# An antibody Fv against a HicB family antitoxin

The target was a HicB family antitoxin from a type II toxin-antitoxin system of Pseudomonadota.

Target sequence: MMFDYPVTLTPDDGTVLVTFADVPEAITFGADEEEALLNAIDALETGLSFYIDARKPLPAASEPAAG

Starting Fv: VH: DVKLQESGGGLVQPGGSLKLSCAASGFTFSDYSMSWVRQTPEKRLEWVAYINSDGSRTYYPDTVKGRFTISRDNAKNTLYLQMNSLKEDTAMYYCARGGKGSSESYPLDVWGAGTTVTVSS VL: DIQMTQSPSSLSASLGGKVTITCKASQDVYNLVAWYQHKPGKGPRLLIHYASILQPGIPSRFSGSGSGRDYSFSISNLEPEDIATYYCLQNRRPGTFGGGTKLEIK

This is the structural model for those sequences.
């Protein structure tokens, strides 16, 4: 599944903030929830690439939060 | 090794035009967003153009919007900056690699050494 | 646009010492702050992203911290190769840089 990591979408001054609790480096924005979710895929891939490039273990995934 | 090499800088008169190029190597160029950033004579860094990985989205600050055009040729691993109606644009221009895909919110992790543009009568 | 106010504009410090540089954003940037080292004749070098995460190959004597609008960058055990200008970048939208801090080693 593309989103094995839980994602949070938060309204932020006319945009939608995207965060991943388990991968704090994976952060982005969208104009609405649909764009935010599309950008979230790219953000997660980029955030995880920092671990791969540093030869670090990938972060453990948490259980999805309610919401 | 990941490398970016800018070229095309030079001396140009006010109102003139110049096209910068950036040759990329050592990574899959078509996977990454790219940017141009300039350093002014006052040593300020200014982000002047952004393009996503497939070229479908671009962004410019108001200071250059309508005068500068960023483009890319993914088959040639080359990024471009067309600069028209030059005025207070004297700077060292850097090519820089951003994040994968279409997201704009990533740090520029690889930079070239820059090419100098001087706008002078 | 989000402004980044970087302080100080210049610094002089002794070898083996520690320096701290700050950047204050005009609004919350959600830790989307990077720190760069810039030496003449070269492109900027990314040291830290997401306010506190060191890039691969960057020595641990470089560090970053902060949240909200307030961010700090420190170099401990200063070495001669640390002579450079340092910049913060906020990358929330659109990206903007701090004014830079020129570091000299006395």
């Amino acid at each position: 599944m593309m989103f094995d990591y839980p994602v949070t979408l938060t309204p932020d001054d006319g945009t939608v903030l995207v965060t991943f609790a388990d991968v704090p480096e994976a952060i982005t924005f969208g104009a609405d929830e649909e764009e935010a979710l599309l950008n979230a895929i790219d953000a997660l891939e980029t955030g995880l690439s920092f671990y791969i490039d540093a030869r670090k273990p990938l972060p453990a995934a948490s259980e999805p939060a309610a919401g | 090794d990941v490398k970016l090499q800018e070229s095309g800088g030079g001396l140009v008169q006010p109102g003139g035009s110049l096209k910068l190029s950036c040759a990329a190597s050592g990574f899959t160029f078509s996977d990454y967003s790219m940017s141009w950033v300039r350093q002014t004579p006052e040593k300020r860094l200014e982000w002047v153009a952004y393009i996503n990985s497939d070229g479908s989205r671009t962004y410019y600050p108001d200071t250059v919007k309508g005068r500068f055009t960023i483009s890319r040729d993914n088959a040639k691993n080359t990024l471009y900056l067309q600069m028209n109606s030059l005025k207070e644009d004297t700077a060292m221009y850097y090519c820089a690699r951003g994040g994968k895909g279409s997201s704009e919110s990533y740090p520029l992790d690889v930079w070239g050494a820059g090419t100098t543009v001087t706008v002078s009568s | 646009d989000i402004q980044m106010t970087q302080s100080p504009s210049s610094l002089s410090a002794s070898l083996g010492g520690k320096v701290t540089i700050t950047c204050k954003a005009s609004q919350d940037v959600y830790n989307l702050v990077a720190w760069y080292q810039h030496k003449p004749g070269k492109g900027p070098r990314l040291l830290i992203h997401y306010a506190s995460i060191l890039q691969p190959g960057i020595p641990s004597r470089f560090s970053g911290s902060g949240s909200g609008r307030d961010y700090s960058f420190s170099i401990s055990n200063l070495e001669p190769e640390d002579i450079a200008t340092y910049y913060c970048l906020q990358n929330r939208r659109p990206g903007t840089f701090g004014g830079g801090t020129k570091l000299e080693i006395k």

The site combined a loop (Pro24 to Ile27), strand residues including Asp12, Leu17, Thr28 and Phe29, and a helical surface including Asp42, Thr46 and Phe50. Target residues carry no prefix, while H: and L: mark the antibody's heavy and light chains, each numbered sequentially.

All structures and binding outcomes here were computed, and none was measured. Each candidate was made from, and compared with, the best design so far, called the reference.

## The light-chain contacts

The first candidate, L:Pro56Tyr, left predicted affinity about the same. Both proline and tyrosine at this CDR-L2 position rested against Ala54, so the larger ring apparently found little more to hold. The starting design remained the reference.

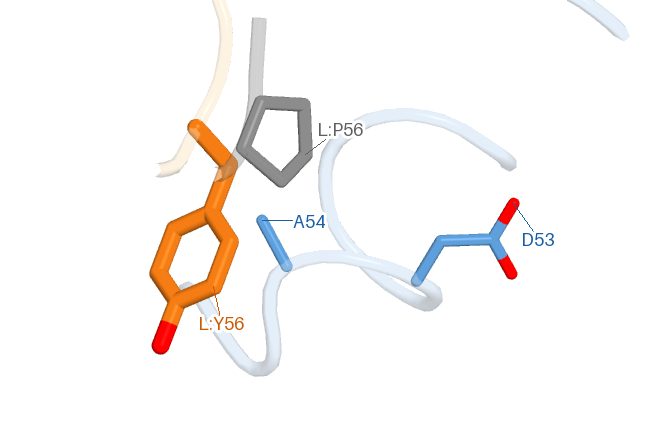
L:Pro56Tyr beside Asp53 and Ala54, with the old side chain in gray, the new one in orange and target residues in blue. Here and below, any dashes link polar atoms that lie close in one sampled model; the text follows the consensus of the predictions, so the two can differ.

Combining L:Tyr30Glu, L:Leu32Phe and L:Tyr50Trp gave weaker predicted binding. In the reference, L:Tyr30 hydrogen-bonded to Asp12 and lay against Leu17 and Phe29, L:Leu32 touched Ile27, and L:Tyr50 covered Pro24, Glu25 and Ile27. The candidate could not be placed reliably on the target. Glutamate near Asp12 might have been repelled, but no single swap could be blamed, and all were dropped.

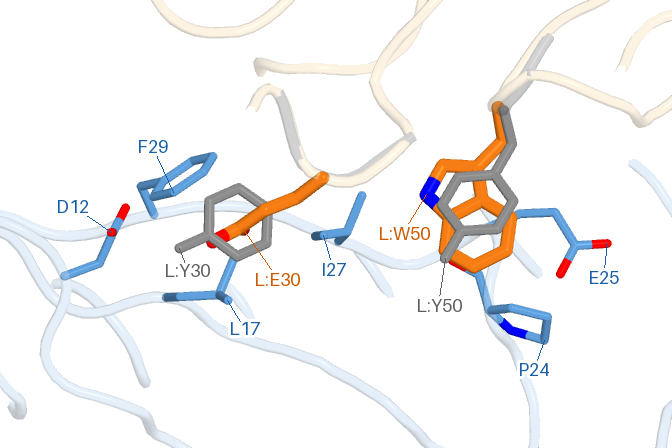
L:Tyr50Trp and L:Tyr30Glu, laid onto the earlier pose, near Asp12, Leu17, Pro24, Glu25, Ile27 and Phe29.

## CDR-H3 and CDR-L1, along helix and strands

With H:Lys100Phe, predicted affinity was higher. The lysine had leaned on Glu45 without forming a salt bridge. Phenylalanine kept that contact and the backbone hydrogen bond to Thr46, and spread across Thr46 and Ser49. A flat ring seemed to suit this helix face, even though H:Ser102 lost its side-chain bond to Asp42. This became the reference.

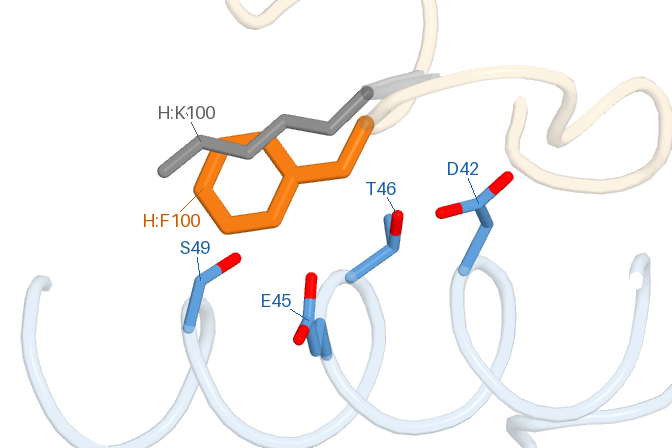
H:Lys100Phe with Asp42, Glu45, Thr46 and Ser49.

L:Tyr30Asn was predicted to bind far worse, and the model no longer settled on a dependable complex. Asparagine can form hydrogen bonds, but is probably too short to reach Asp12 while covering Leu17 and Phe29 as the tyrosine had. The tyrosine stayed.

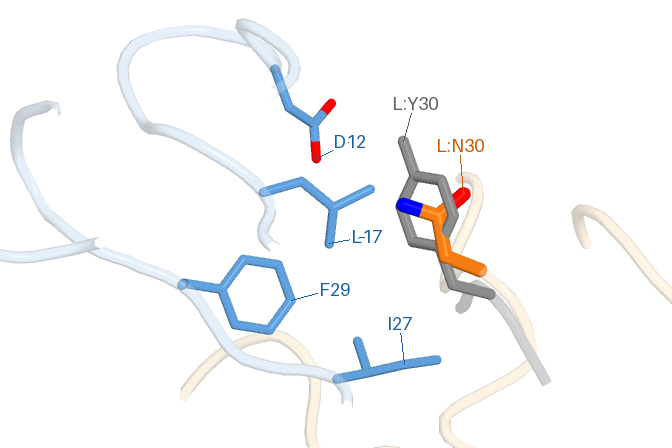
L:Tyr30Asn with Asp12, Leu17, Ile27 and Phe29.

The next candidate joined H:Ser105Asn, H:Tyr106Gln and L:Gln55Tyr, and its predicted binding was stronger. H:Ser105 had bonded to the Ile27 backbone, whereas asparagine bonded to Thr28 and the Phe29 backbone. H:Gln106 took over the Ile27 bond and preserved the tyrosine's contact with Thr46. L:Tyr55 lay against Phe50, which the glutamine had only grazed.

Nearby, H:Ser103 gained hydrogen bonds to Thr46 and the Asp42 backbone, and H:Pro107 met Phe50, while H:Arg57 lost its salt bridge to Glu35. Amides pairing with exposed backbone and a ring meeting Phe50 could each have helped. The swaps were carried forward together.

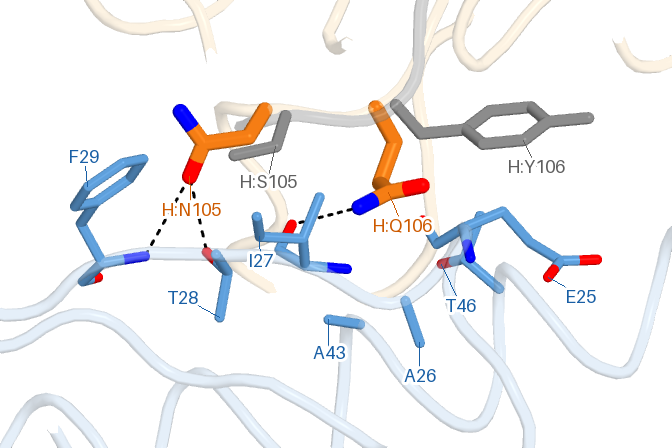
H:Tyr106Gln and H:Ser105Asn with Glu25 through Phe29, Ala43 and Thr46.

Enlarging the ring with H:Phe100Trp lowered predicted affinity. Tryptophan still met Glu45 and Thr46 but lost Ser49, and L:Pro56 slipped away from Phe50. Its shape evidently fitted the helix less well, so phenylalanine was retained.

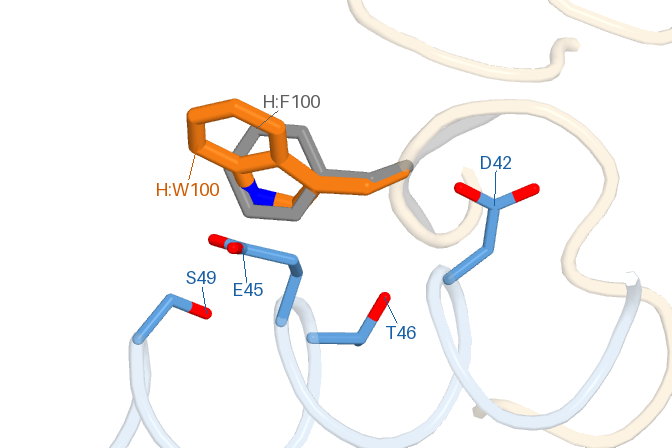
H:Phe100Trp with Asp42, Glu45, Thr46 and Ser49.

Predicted binding was much weaker after H:Ser103Arg, and no trustworthy arrangement of the complex emerged. The serine had sat close to the helix, bonded to Thr46 and the Asp42 backbone. Arginine might seem a good partner for Asp42, but there was probably too little room for it. The swap was discarded.

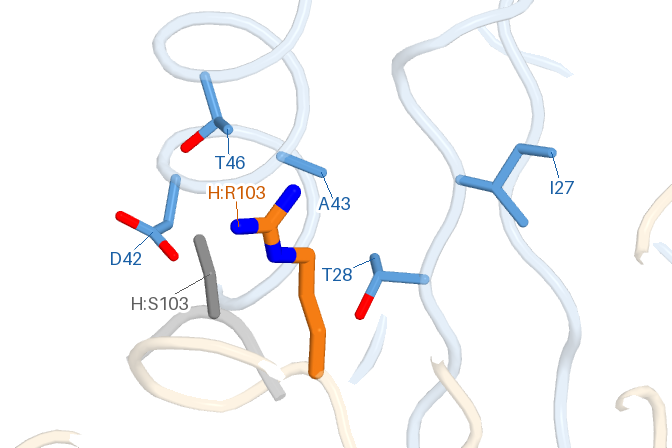
H:Ser103Arg with Ile27, Thr28, Asp42, Ala43 and Thr46.

## Around Ile27

L:Leu32Ile was predicted to bind better and became the reference. Both isomers touched Ile27, and the visible gain lay elsewhere, in a hydrogen bond from H:Gln106 to the Glu25 backbone. The changed branching may have let the loops settle differently, though the contacts did not establish this.

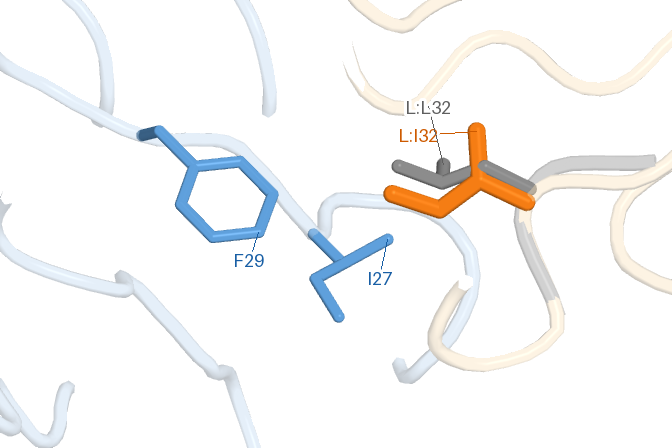
L:Leu32Ile with Ile27 and Phe29.

A candidate carrying H:Phe100His, H:Ser103Phe and L:Tyr30Phe had far lower predicted affinity. Histidine missed Ser49. H:Phe103 touched Thr28, Asp42, Ala43 and Thr46 but gave up the serine's hydrogen bonds, and L:Phe30, lacking a hydroxyl, lost Asp12. H:Asn105 and H:Gln106 also let go of the Phe29 and Ile27 backbones. Added nonpolar contact apparently could not replace this polar network, and none of the swaps was kept.

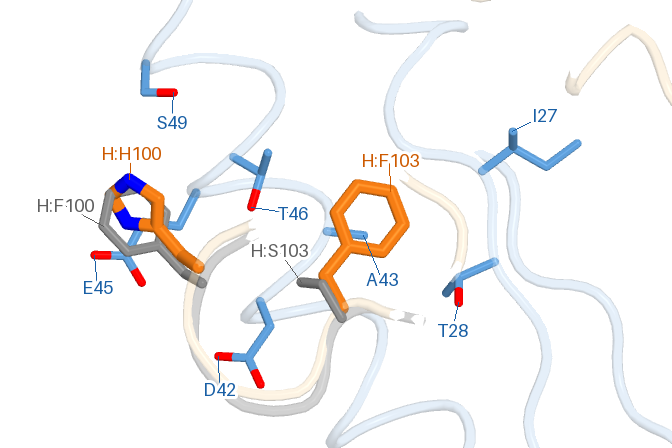
H:Ser103Phe and H:Phe100His with Ile27, Thr28, Asp42, Ala43, Glu45, Thr46 and Ser49.

L:Tyr50Arg weakened predicted binding. Arginine bonded to the backbones of Glu25 and Ile27, but left Pro24 and made no salt bridge with Glu25. H:Gln106 lost its own Glu25 bond, and H:Pro107 lost Phe50. The new bonds may thus have come at the expense of a better existing arrangement. The reference kept its tyrosine.

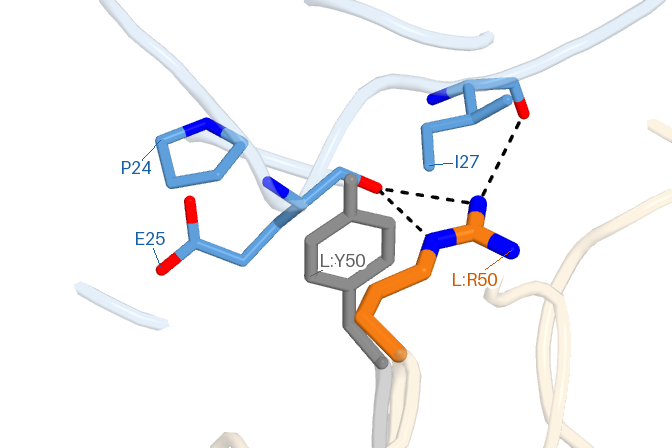
L:Tyr50Arg with Pro24, Glu25 and Ile27.

Together, H:Ser103Asn, L:Tyr30Asn and L:Ile32Lys were predicted to bind much worse, leaving the binding geometry uncertain. They altered the serine bonded to the helix, removed the tyrosine by Asp12 and put a charge where isoleucine had met nonpolar Ile27. Since L:Tyr30Asn had been very costly alone, little could be concluded about the other two. The candidate was set aside.

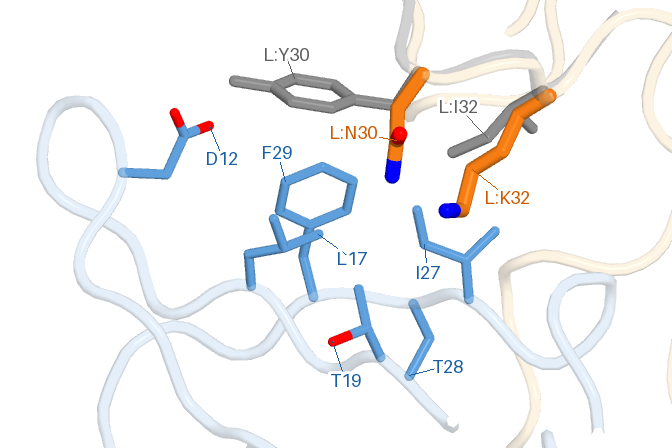
L:Tyr30Asn and L:Ile32Lys, laid onto the earlier pose, near Asp12, Leu17, Thr19, Ile27, Thr28 and Phe29.

## The helix end and the neighbouring loops

H:Leu108Ile, L:Pro56Trp and L:Pro94Leu together raised predicted affinity. L:Trp56 lay against Asp53 and Ala54, giving up the proline's contact with Phe50, while the other two positions had no lasting target contact before or after. H:Asp109 now met Phe50 and H:Gln106 reached Ala43, although H:Asn105 lost its Phe29 backbone bond. These shifts did not clearly explain the gain, and tyrosine at L:56 had earlier made little difference. All three swaps entered the reference.

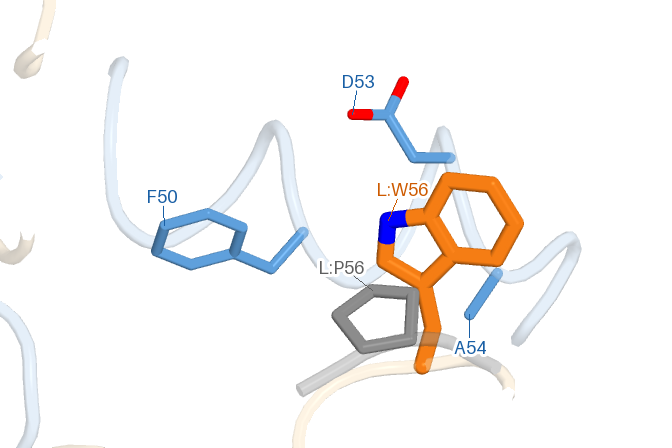
L:Pro56Trp with Phe50, Asp53 and Ala54.

Predicted binding was far weaker for H:Gln106Asp with L:Ile53Arg and the reversion L:Trp56Pro. The shorter aspartate bonded to Thr46 instead of the Glu25 and Ile27 backbones, H:Ser103 lost its hydrogen bonds, and H:Phe100 left Ser49. Proline regained Phe50, and salt bridges formed from L:Arg53 to Glu25 and from H:Arg57 to Glu35. These seemingly could not offset the disturbance of CDR-H3, and the reference stood.

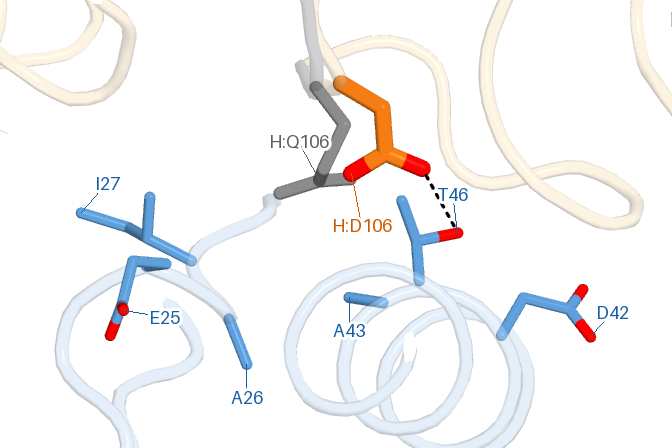
H:Gln106Asp with Glu25, Ala26, Ile27, Asp42, Ala43 and Thr46.

The combination of H:Asn105Leu, L:Tyr30Met and L:Arg92Asn also gave much lower predicted affinity, with no credible placement on the target. Leucine and methionine could not reproduce the side-chain hydrogen bonds to Thr28 and Asp12, and asparagine offered less reach toward Phe29 than arginine. Any of these might have loosened the hold on the strands, and none was adopted.

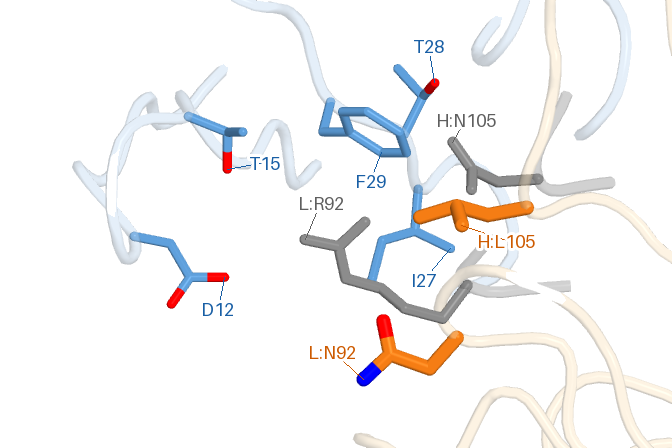
H:Asn105Leu and L:Arg92Asn with Asp12, Thr15, Ile27, Thr28 and Phe29.

H:Asp109Glu left predicted binding essentially unchanged. Glutamate still touched Phe50 but brought its charge close to Asp53. H:Ser103 lost its hydrogen bonds while H:Arg57 gained one to Asn39, so gains and losses may have balanced. The aspartate stayed.

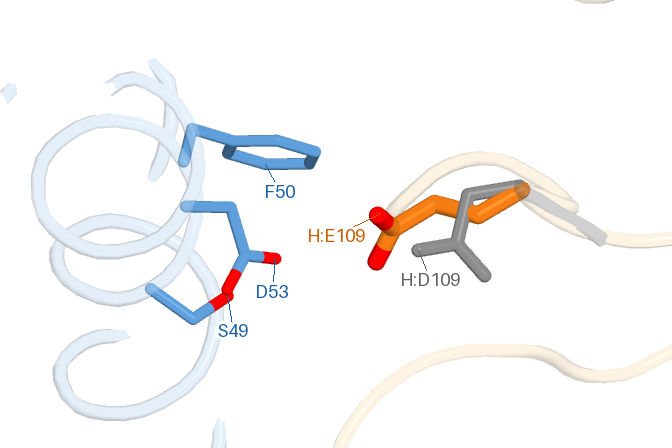
H:Asp109Glu with Ser49, Phe50 and Asp53.

## What the target wants

The best design carried H:Lys100Phe, H:Ser105Asn, H:Tyr106Gln, H:Leu108Ile, L:Leu32Ile, L:Gln55Tyr, L:Pro56Trp and L:Pro94Leu. It was predicted to bind far better than the start, with a confidently modelled interface.

Final Fv: VH: DVKLQESGGGLVQPGGSLKLSCAASGFTFSDYSMSWVRQTPEKRLEWVAYINSDGSRTYYPDTVKGRFTISRDNAKNTLYLQMNSLKEDTAMYYCARGGFGSSENQPIDVWGAGTTVTVSS VL: DIQMTQSPSSLSASLGGKVTITCKASQDVYNIVAWYQHKPGKGPRLLIHYASILYWGIPSRFSGSGSGRDYSFSISNLEPEDIATYYCLQNRRLGTFGGGTKLEIK

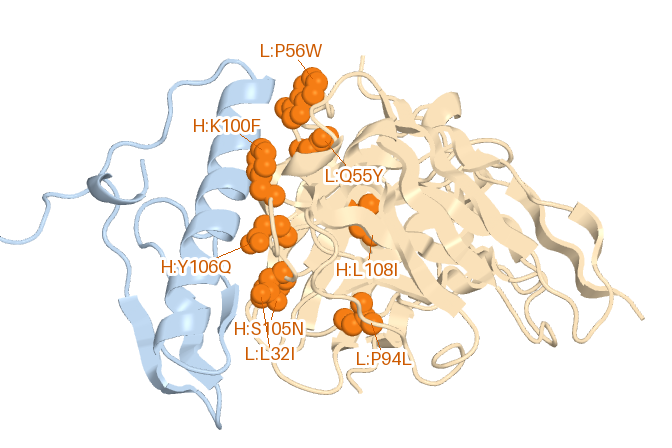
The final complex, with the target in pale blue, the binder in pale orange and side chains that differ from the start as orange spheres.

On the helix, the predictions favored phenylalanine at H:100, spanning Glu45, Thr46 and Ser49, and a small serine at H:103 beside Asp42 and Thr46. On the strands and loop they favored tyrosine at L:30, combining a bond to Asp12 with cover for Leu17 and Phe29, isoleucine at L:32 against Ile27, and tyrosine at L:50 over Pro24 to Ile27.

They also favored neutral amides at H:105 and H:106, bonding to Thr28 and the loop backbone, and aromatic rings at L:55 and L:56, by Phe50 and Ala54, although these succeeded only within groups of swaps.

The predictions argued against shrinking L:Tyr30, enlarging H:Ser103 or H:Phe100, and adding positive charge merely because the site was acidic. Close fit and hydrogen bonding appeared to matter more here than salt bridges.